Engineer: The target is a GNAT family N-acetyltransferase from Fusobacterium.

Target sequence: MIRFENILKSTLKEQKEIREWRNDPKVRKFMYNSEIINEEQHLKWIDSLKKSENIDVFFIIYAEQKIGIVSVKKISTKIYNWGIYLNNSLEKGKGIGREIGEKFLKFLFTNYEELEIIEYDVISENLISLNLALGLGMKKYKEEKNLTINNKKMNVTYLKITKQDWRKYEKNKNNS

Starting binder: SRVRRILDELSSQALFRSVLVAHPEVAAALEGWDEEYPGASEEELREAVQNRLIQQRGKDYAN

Analyst: All structures and binding outcomes here are computed rather than measured.

Engineer: Binder Gln13, in a loop, packs against target Lys142 and Tyr158 and hydrogen-bonds to the latter. Evaluate Q13F: better, worse or equivalent?

Analyst: A better predicted binder, and the new incumbent. Phenylalanine keeps both packing partners without the hydrogen bond, and binder Arg46 gains a salt bridge to target Glu144. Packing seems to matter more than polarity here.

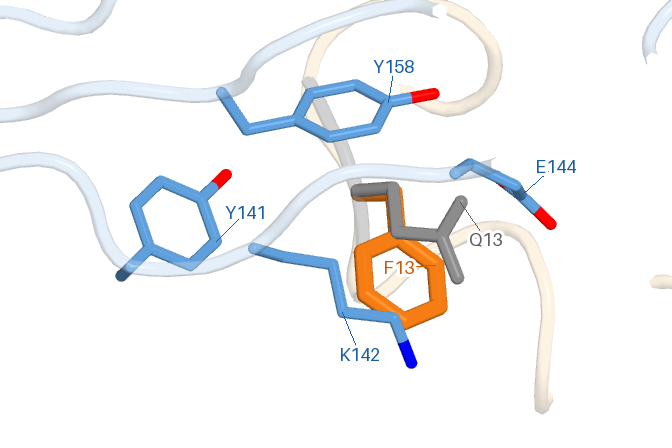
Q13F near target Lys142 and Tyr158, with the old side chain gray, the new one orange and target residues blue. Dashes in these pictures mark polar contacts in a single prediction; a bond that most other predictions lack is treated as absent in the text.

Engineer: Ala22, in binder helix 2, has no steady target contact. What is the expected outcome of A22H?

Analyst: Probably improved binding, so it carries forward. Histidine reaches target Ile55 and hydrogen-bonds to the Lys74 backbone, apparently putting an idle position to work.

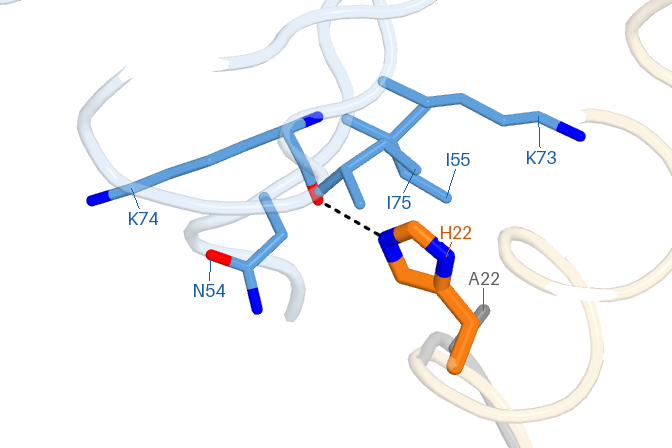
A22H with target Ile55, Lys73 and Lys74.

Engineer: Leu15, in helix 2, packs on target Tyr32, Asp121 and Tyr158; Gly58, in helix 4, grazes target Tyr32 and Asn33. True or false: L15W/G58N binds less well than the incumbent.

Analyst: True, far less well in the prediction, with no reliable docking. Both substitutions add bulk, so either could crowd the region around target Tyr32.

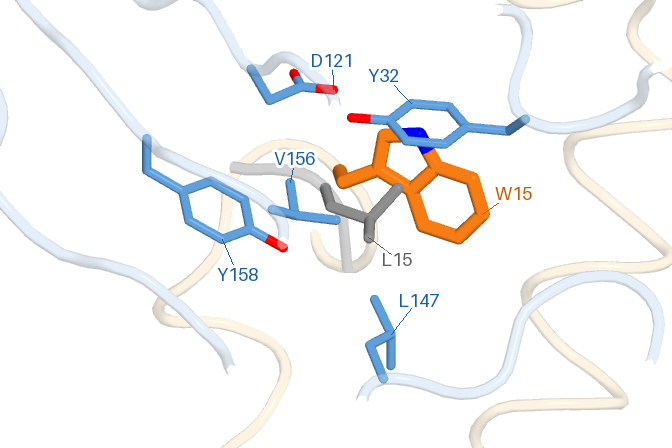
L15W with target Tyr32, Asp121 and Tyr158.

Engineer: Beside that same leucine, binder Phe16 rests on target Leu147. Report the expected outcome of L15Y/F16L.

Analyst: Likely much impaired, without a trustworthy pose. An aromatic ring may not fit at 15, but the smaller residue at 16 could also be responsible.

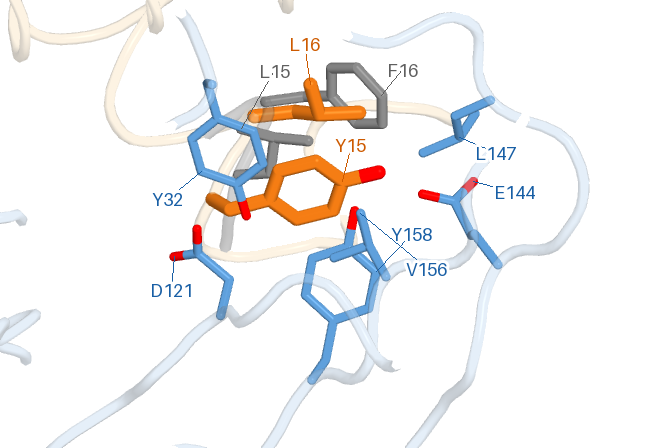
L15Y/F16L overlaid on the incumbent's pose, with target Tyr32, Leu147 and Tyr158.

Engineer: Tyr61, in the binder's tail, packs on target Arg22, Ile37, His42 and Trp45. It hydrogen-bonds to His42 and, through its backbone, to Arg22. How does Y61F compare?

Analyst: A worse predicted binder. The backbone bond survives and the ring lies against target Ile37, Gln41 and Trp45, but the His42 contacts go. The hydroxyl may help seat the ring.

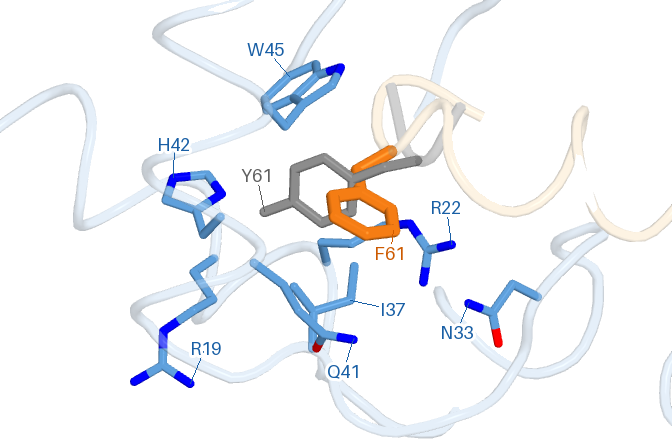
Y61F with target Arg22, Ile37, His42 and Trp45.

Engineer: Arg57, in helix 4, packs on target Tyr32, close to the like charge of Lys73. What is expected of L15P/R57Y, which also replaces the leucine against Tyr32 and Tyr158?

Analyst: Probably greatly diminished binding; the complex cannot be placed confidently. Proline lacks a backbone NH and may distort helix 2, although the pair does not separate the effects.

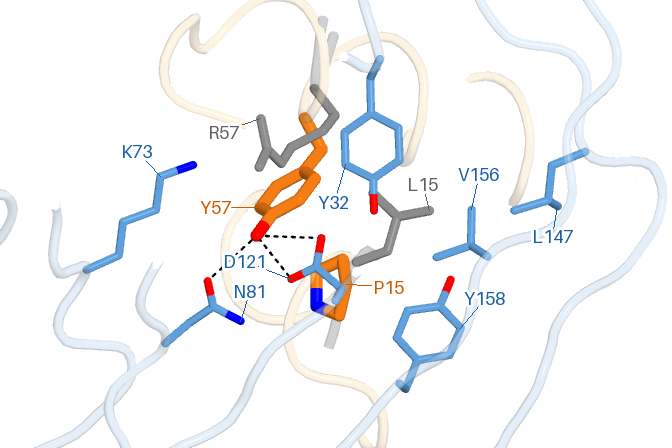
L15P/R57Y with target Tyr32, Lys73, Asp121 and Tyr158.

Engineer: Arg17, in helix 2, packs on target Ile75 and forms a salt bridge with Glu119. True or false: R17Y weakens binding.

Analyst: True, and the predicted loss is large, leaving no dependable pose. A rigid, neutral ring presumably cannot replace a flexible chain ending in a positive charge.

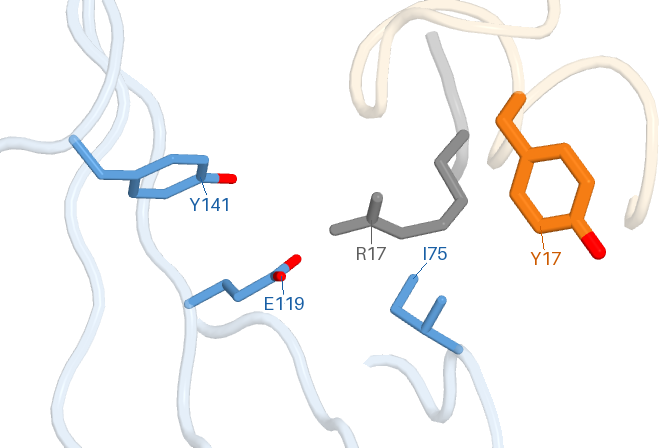
R17Y with target Ile75 and Glu119.

Engineer: Glu47, in helix 4, forms a salt bridge with target Lys153, while Tyr61 lies against target Ile37, His42 and Trp45. Give the expected outcome of E47D/Y61F.

Analyst: Likely much impaired. Aspartate has no steady contact, and phenylalanine retains only target Ile37 and Trp45, losing even its backbone bond to Arg22. Y61F already hurts alone; the further drop need not come from the missing salt bridge.

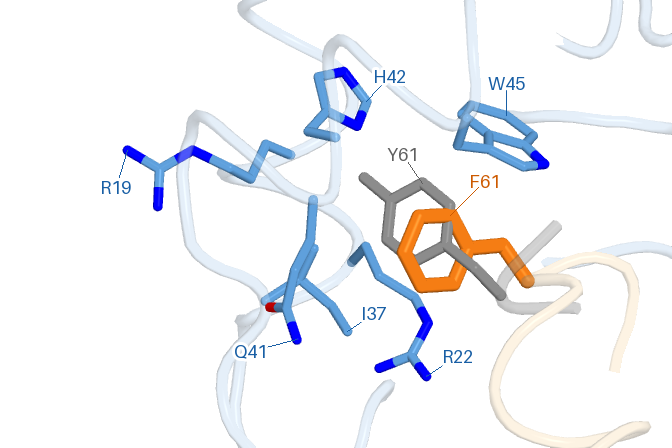
Y61F with target Arg22, Ile37, His42 and Trp45.

Engineer: Ser18, in helix 2, only brushes target Lys73 and Ile75. Evaluate S18G.

Analyst: Predicted to be about equivalent, so serine stays. Glycine still skims target Ile75, suggesting that the hydroxyl contributes little.

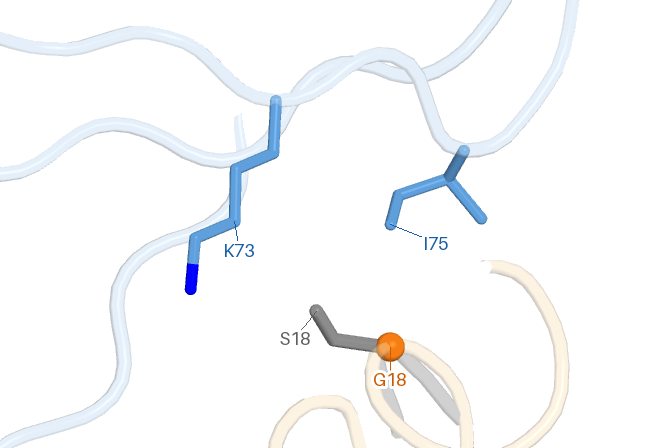
S18G with target Lys73 and Ile75.

Engineer: Binder Phe13 packs on target Lys142 and Tyr158, and binder Arg57 still sits on target Tyr32 near Lys73. What should we expect from F13T/R57Y?

Analyst: Probably greatly improved binding, and this becomes the incumbent. Threonine keeps the same partners. Tyrosine packs on target Tyr32, Lys73 and Asp121 and hydrogen-bonds to Asp121, while binder Asp60 and Asn63 gain hydrogen bonds to target Trp45 and Tyr32, respectively. Relieving charge repulsion plausibly helps, but neither substitution can take sole credit. The result also points to proline as the earlier problem in L15P/R57Y.

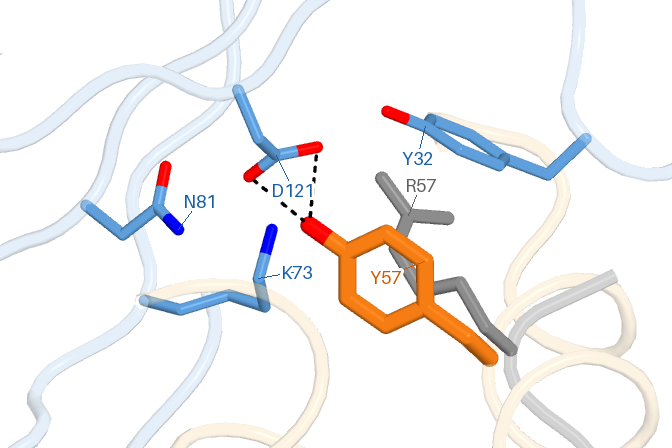
R57Y with target Tyr32, Lys73 and Asp121.

Engineer: Binder Tyr57 now bonds to target Asp121, and Gly58 lies just beside target Tyr32 and Asn33. True or false: Y57F/G58L falls behind the incumbent.

Analyst: True, far behind in the prediction, with no credible docking. Losing the hydroxyl or crowding the glycine's space could each explain it.

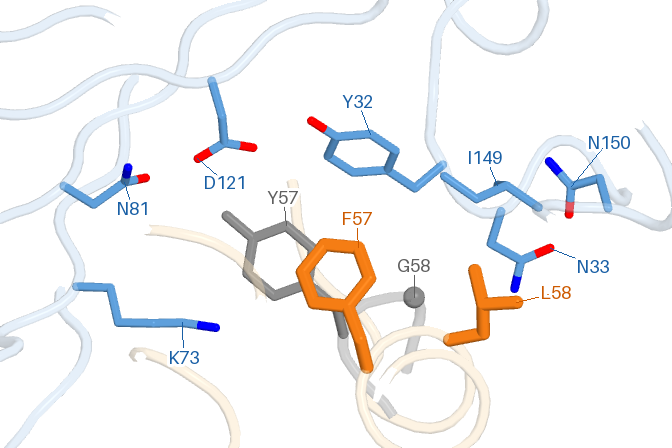
Y57F/G58L with target Tyr32, Asn33 and Asp121.

Engineer: Binder Thr13 touches target Lys142 and Tyr158. Binder His22 now packs on target Asn54 and Lys73, still bonding to the Lys74 backbone. Report on T13I/H22I.

Analyst: Likely much impaired. Ile13 keeps its partners, while Ile22 packs on target Ile55 and Lys73 but cannot make the hydrogen bond. That loss is a plausible cause, though it is not isolated.

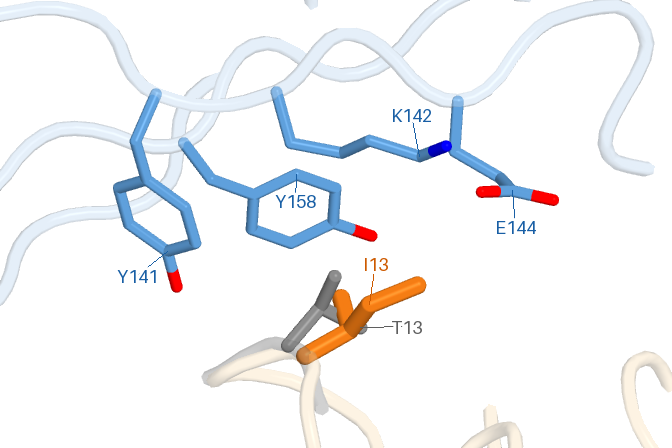
T13I with target Lys142 and Tyr158.

Engineer: Back to binder Ser18, lightly touching target Lys73 and Ile75. Is S18M better, worse or equivalent?

Analyst: A far worse predicted binder. Methionine packs on target Lys73, Ile75 and Asn81, but binder Val21 loses Ile75. Since glycine is tolerated, the longer chain may wedge the helix away despite its extra contacts.

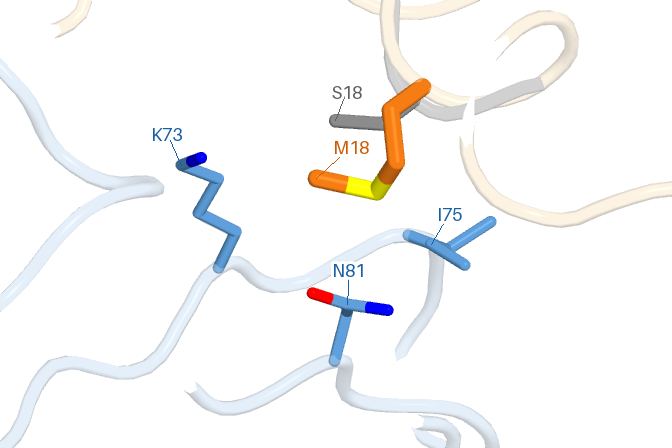
S18M with target Lys73, Ile75 and Asn81.

Engineer: Ala62, in the tail, makes only glancing contact with target Met31, Trp45, Val57 and Ser71. What is the expected outcome of A62V?

Analyst: Probably unchanged binding, so alanine remains. Valine packs on target Trp45, Val57 and Ser71. There seems to be room for it, but no evident reward.

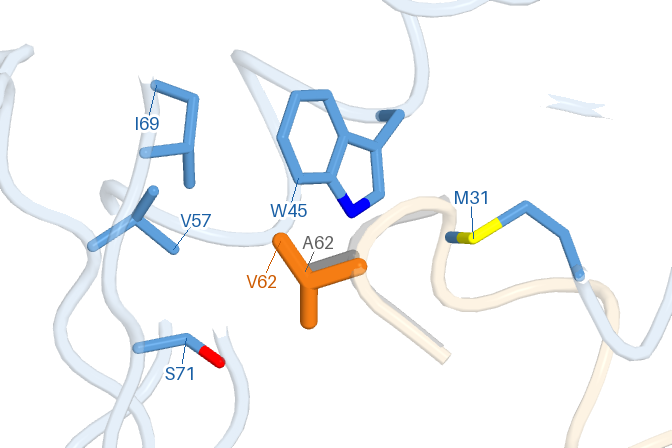
A62V with target Trp45, Val57 and Ser71.

Engineer: Asn51, in helix 4, scarcely meets target Thr148. True or false: N51S reduces binding.

Analyst: False; it is predicted to bind about as well, and the incumbent stands. Serine makes the same faint contact, suggesting a peripheral position.

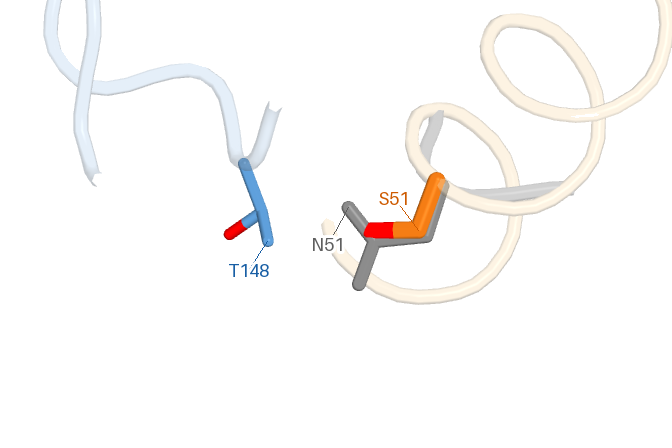
N51S with target Thr148.

Engineer: Ile54, in helix 4, packs on target Leu147 and Ile149. Binder Tyr61 now rests on target Ile37, Gln41 and Trp45, its backbone bonded to Arg22. Report on I54M/Y61V.

Analyst: Likely much impaired. Methionine trades target Leu147 for Tyr32. Valine keeps the backbone bond and touches target Arg22, Ile37 and Trp45, but offers no ring. Either change could loosen the hydrophobic packing.

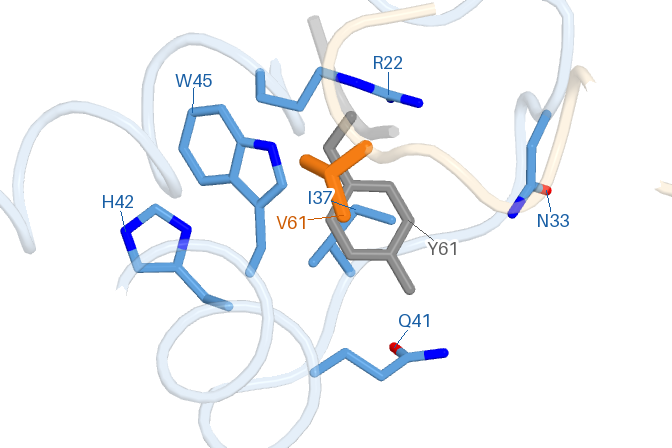
Y61V with target Arg22, Ile37 and Trp45.

Engineer: Binder Leu15 contacts target Tyr32 and Tyr158. Evaluate L15A.

Analyst: A far worse predicted binder. Alanine reaches only target Tyr158, and binder Val21 also loses target Ile75. Leucine probably steadies helix 2 by spanning both tyrosines.

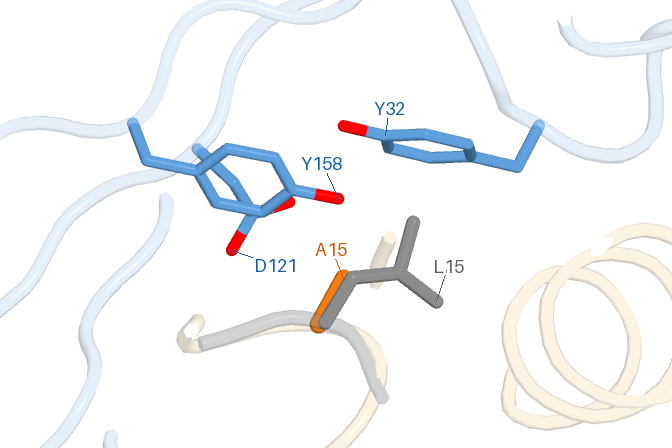
L15A with target Tyr32 and Tyr158.

Engineer: Binder Glu47 still pairs with target Lys153. What is expected of E47L?

Analyst: Probably unchanged binding, so glutamate stays. Leucine makes no lasting contact, implying that the salt bridge is dispensable. The contacts therefore do not fully explain the steep drop with E47D/Y61F.

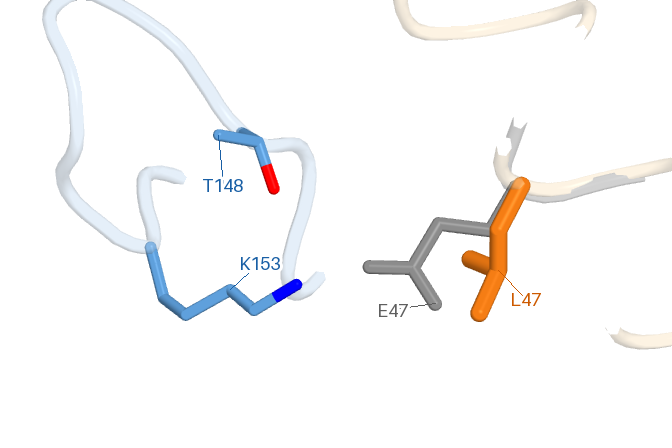
E47L with target Thr148 and Lys153.

Engineer: Binder Arg17 holds target Ile75 and Glu119, and Ala62 sits loosely by target Trp45 and Val57. True or false: R17V/A62F binds less well.

Analyst: True, far less well as modelled. Valine keeps target Ile75 but loses the salt bridge, while phenylalanine packs on target Trp45, Val57, Ile69, Ser71 and Tyr85. The lost charge would fit the R17Y result, though the bulky ring may also hurt.

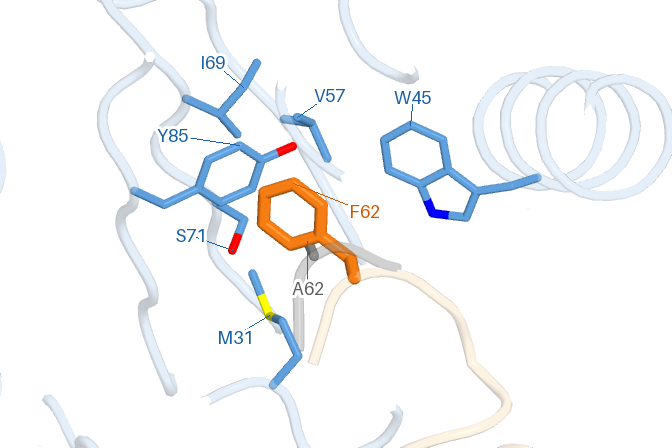
A62F with target Trp45, Val57, Ile69 and Tyr85.

Engineer: Which design comes out best overall?

Analyst: The one carrying Q13T/A22H/R57Y relative to the start. It has a confidently modelled interface and far better predicted binding.

Final binder: SRVRRILDELSSTALFRSVLVHHPEVAAALEGWDEEYPGASEEELREAVQNRLIQQYGKDYAN

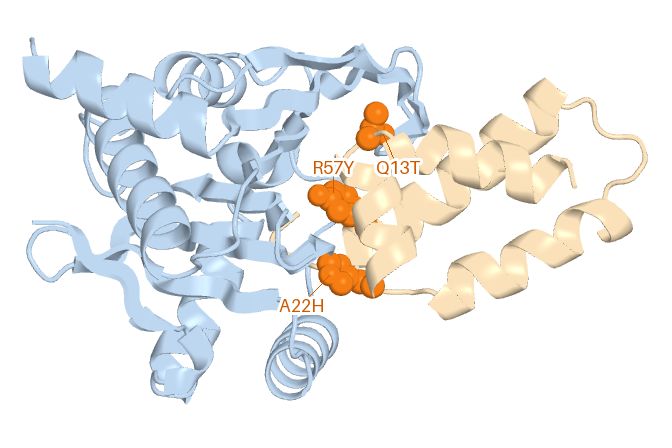
The whole final complex, with the target pale blue, the binder pale orange and side chains that differ from the start as orange spheres.

Engineer: What does this target want from a binder?

Analyst: On helix 2, the predictions favor leucine at 15 between target Tyr32 and Tyr158, arginine at 17 facing target Glu119, a small residue at 18, and histidine at 22 reaching the target's Lys74 backbone. They favor tyrosine at 61 against target Ile37 and Trp45, and tyrosine at 57 bonded to target Asp121, the latter supported only together with threonine at 13.

Binder Phe16 and Ile54 cover target Leu147 and, like Gly58, seem worth keeping, though each changes only in paired variants. Positions 47 and 51 tolerate leucine and serine, respectively, and 62 accepts valine. The predictions argue against shrinking Leu15, removing the charge at 17 or adding bulk at 18, and more tentatively against aromatics or proline at 15 and larger residues at 58.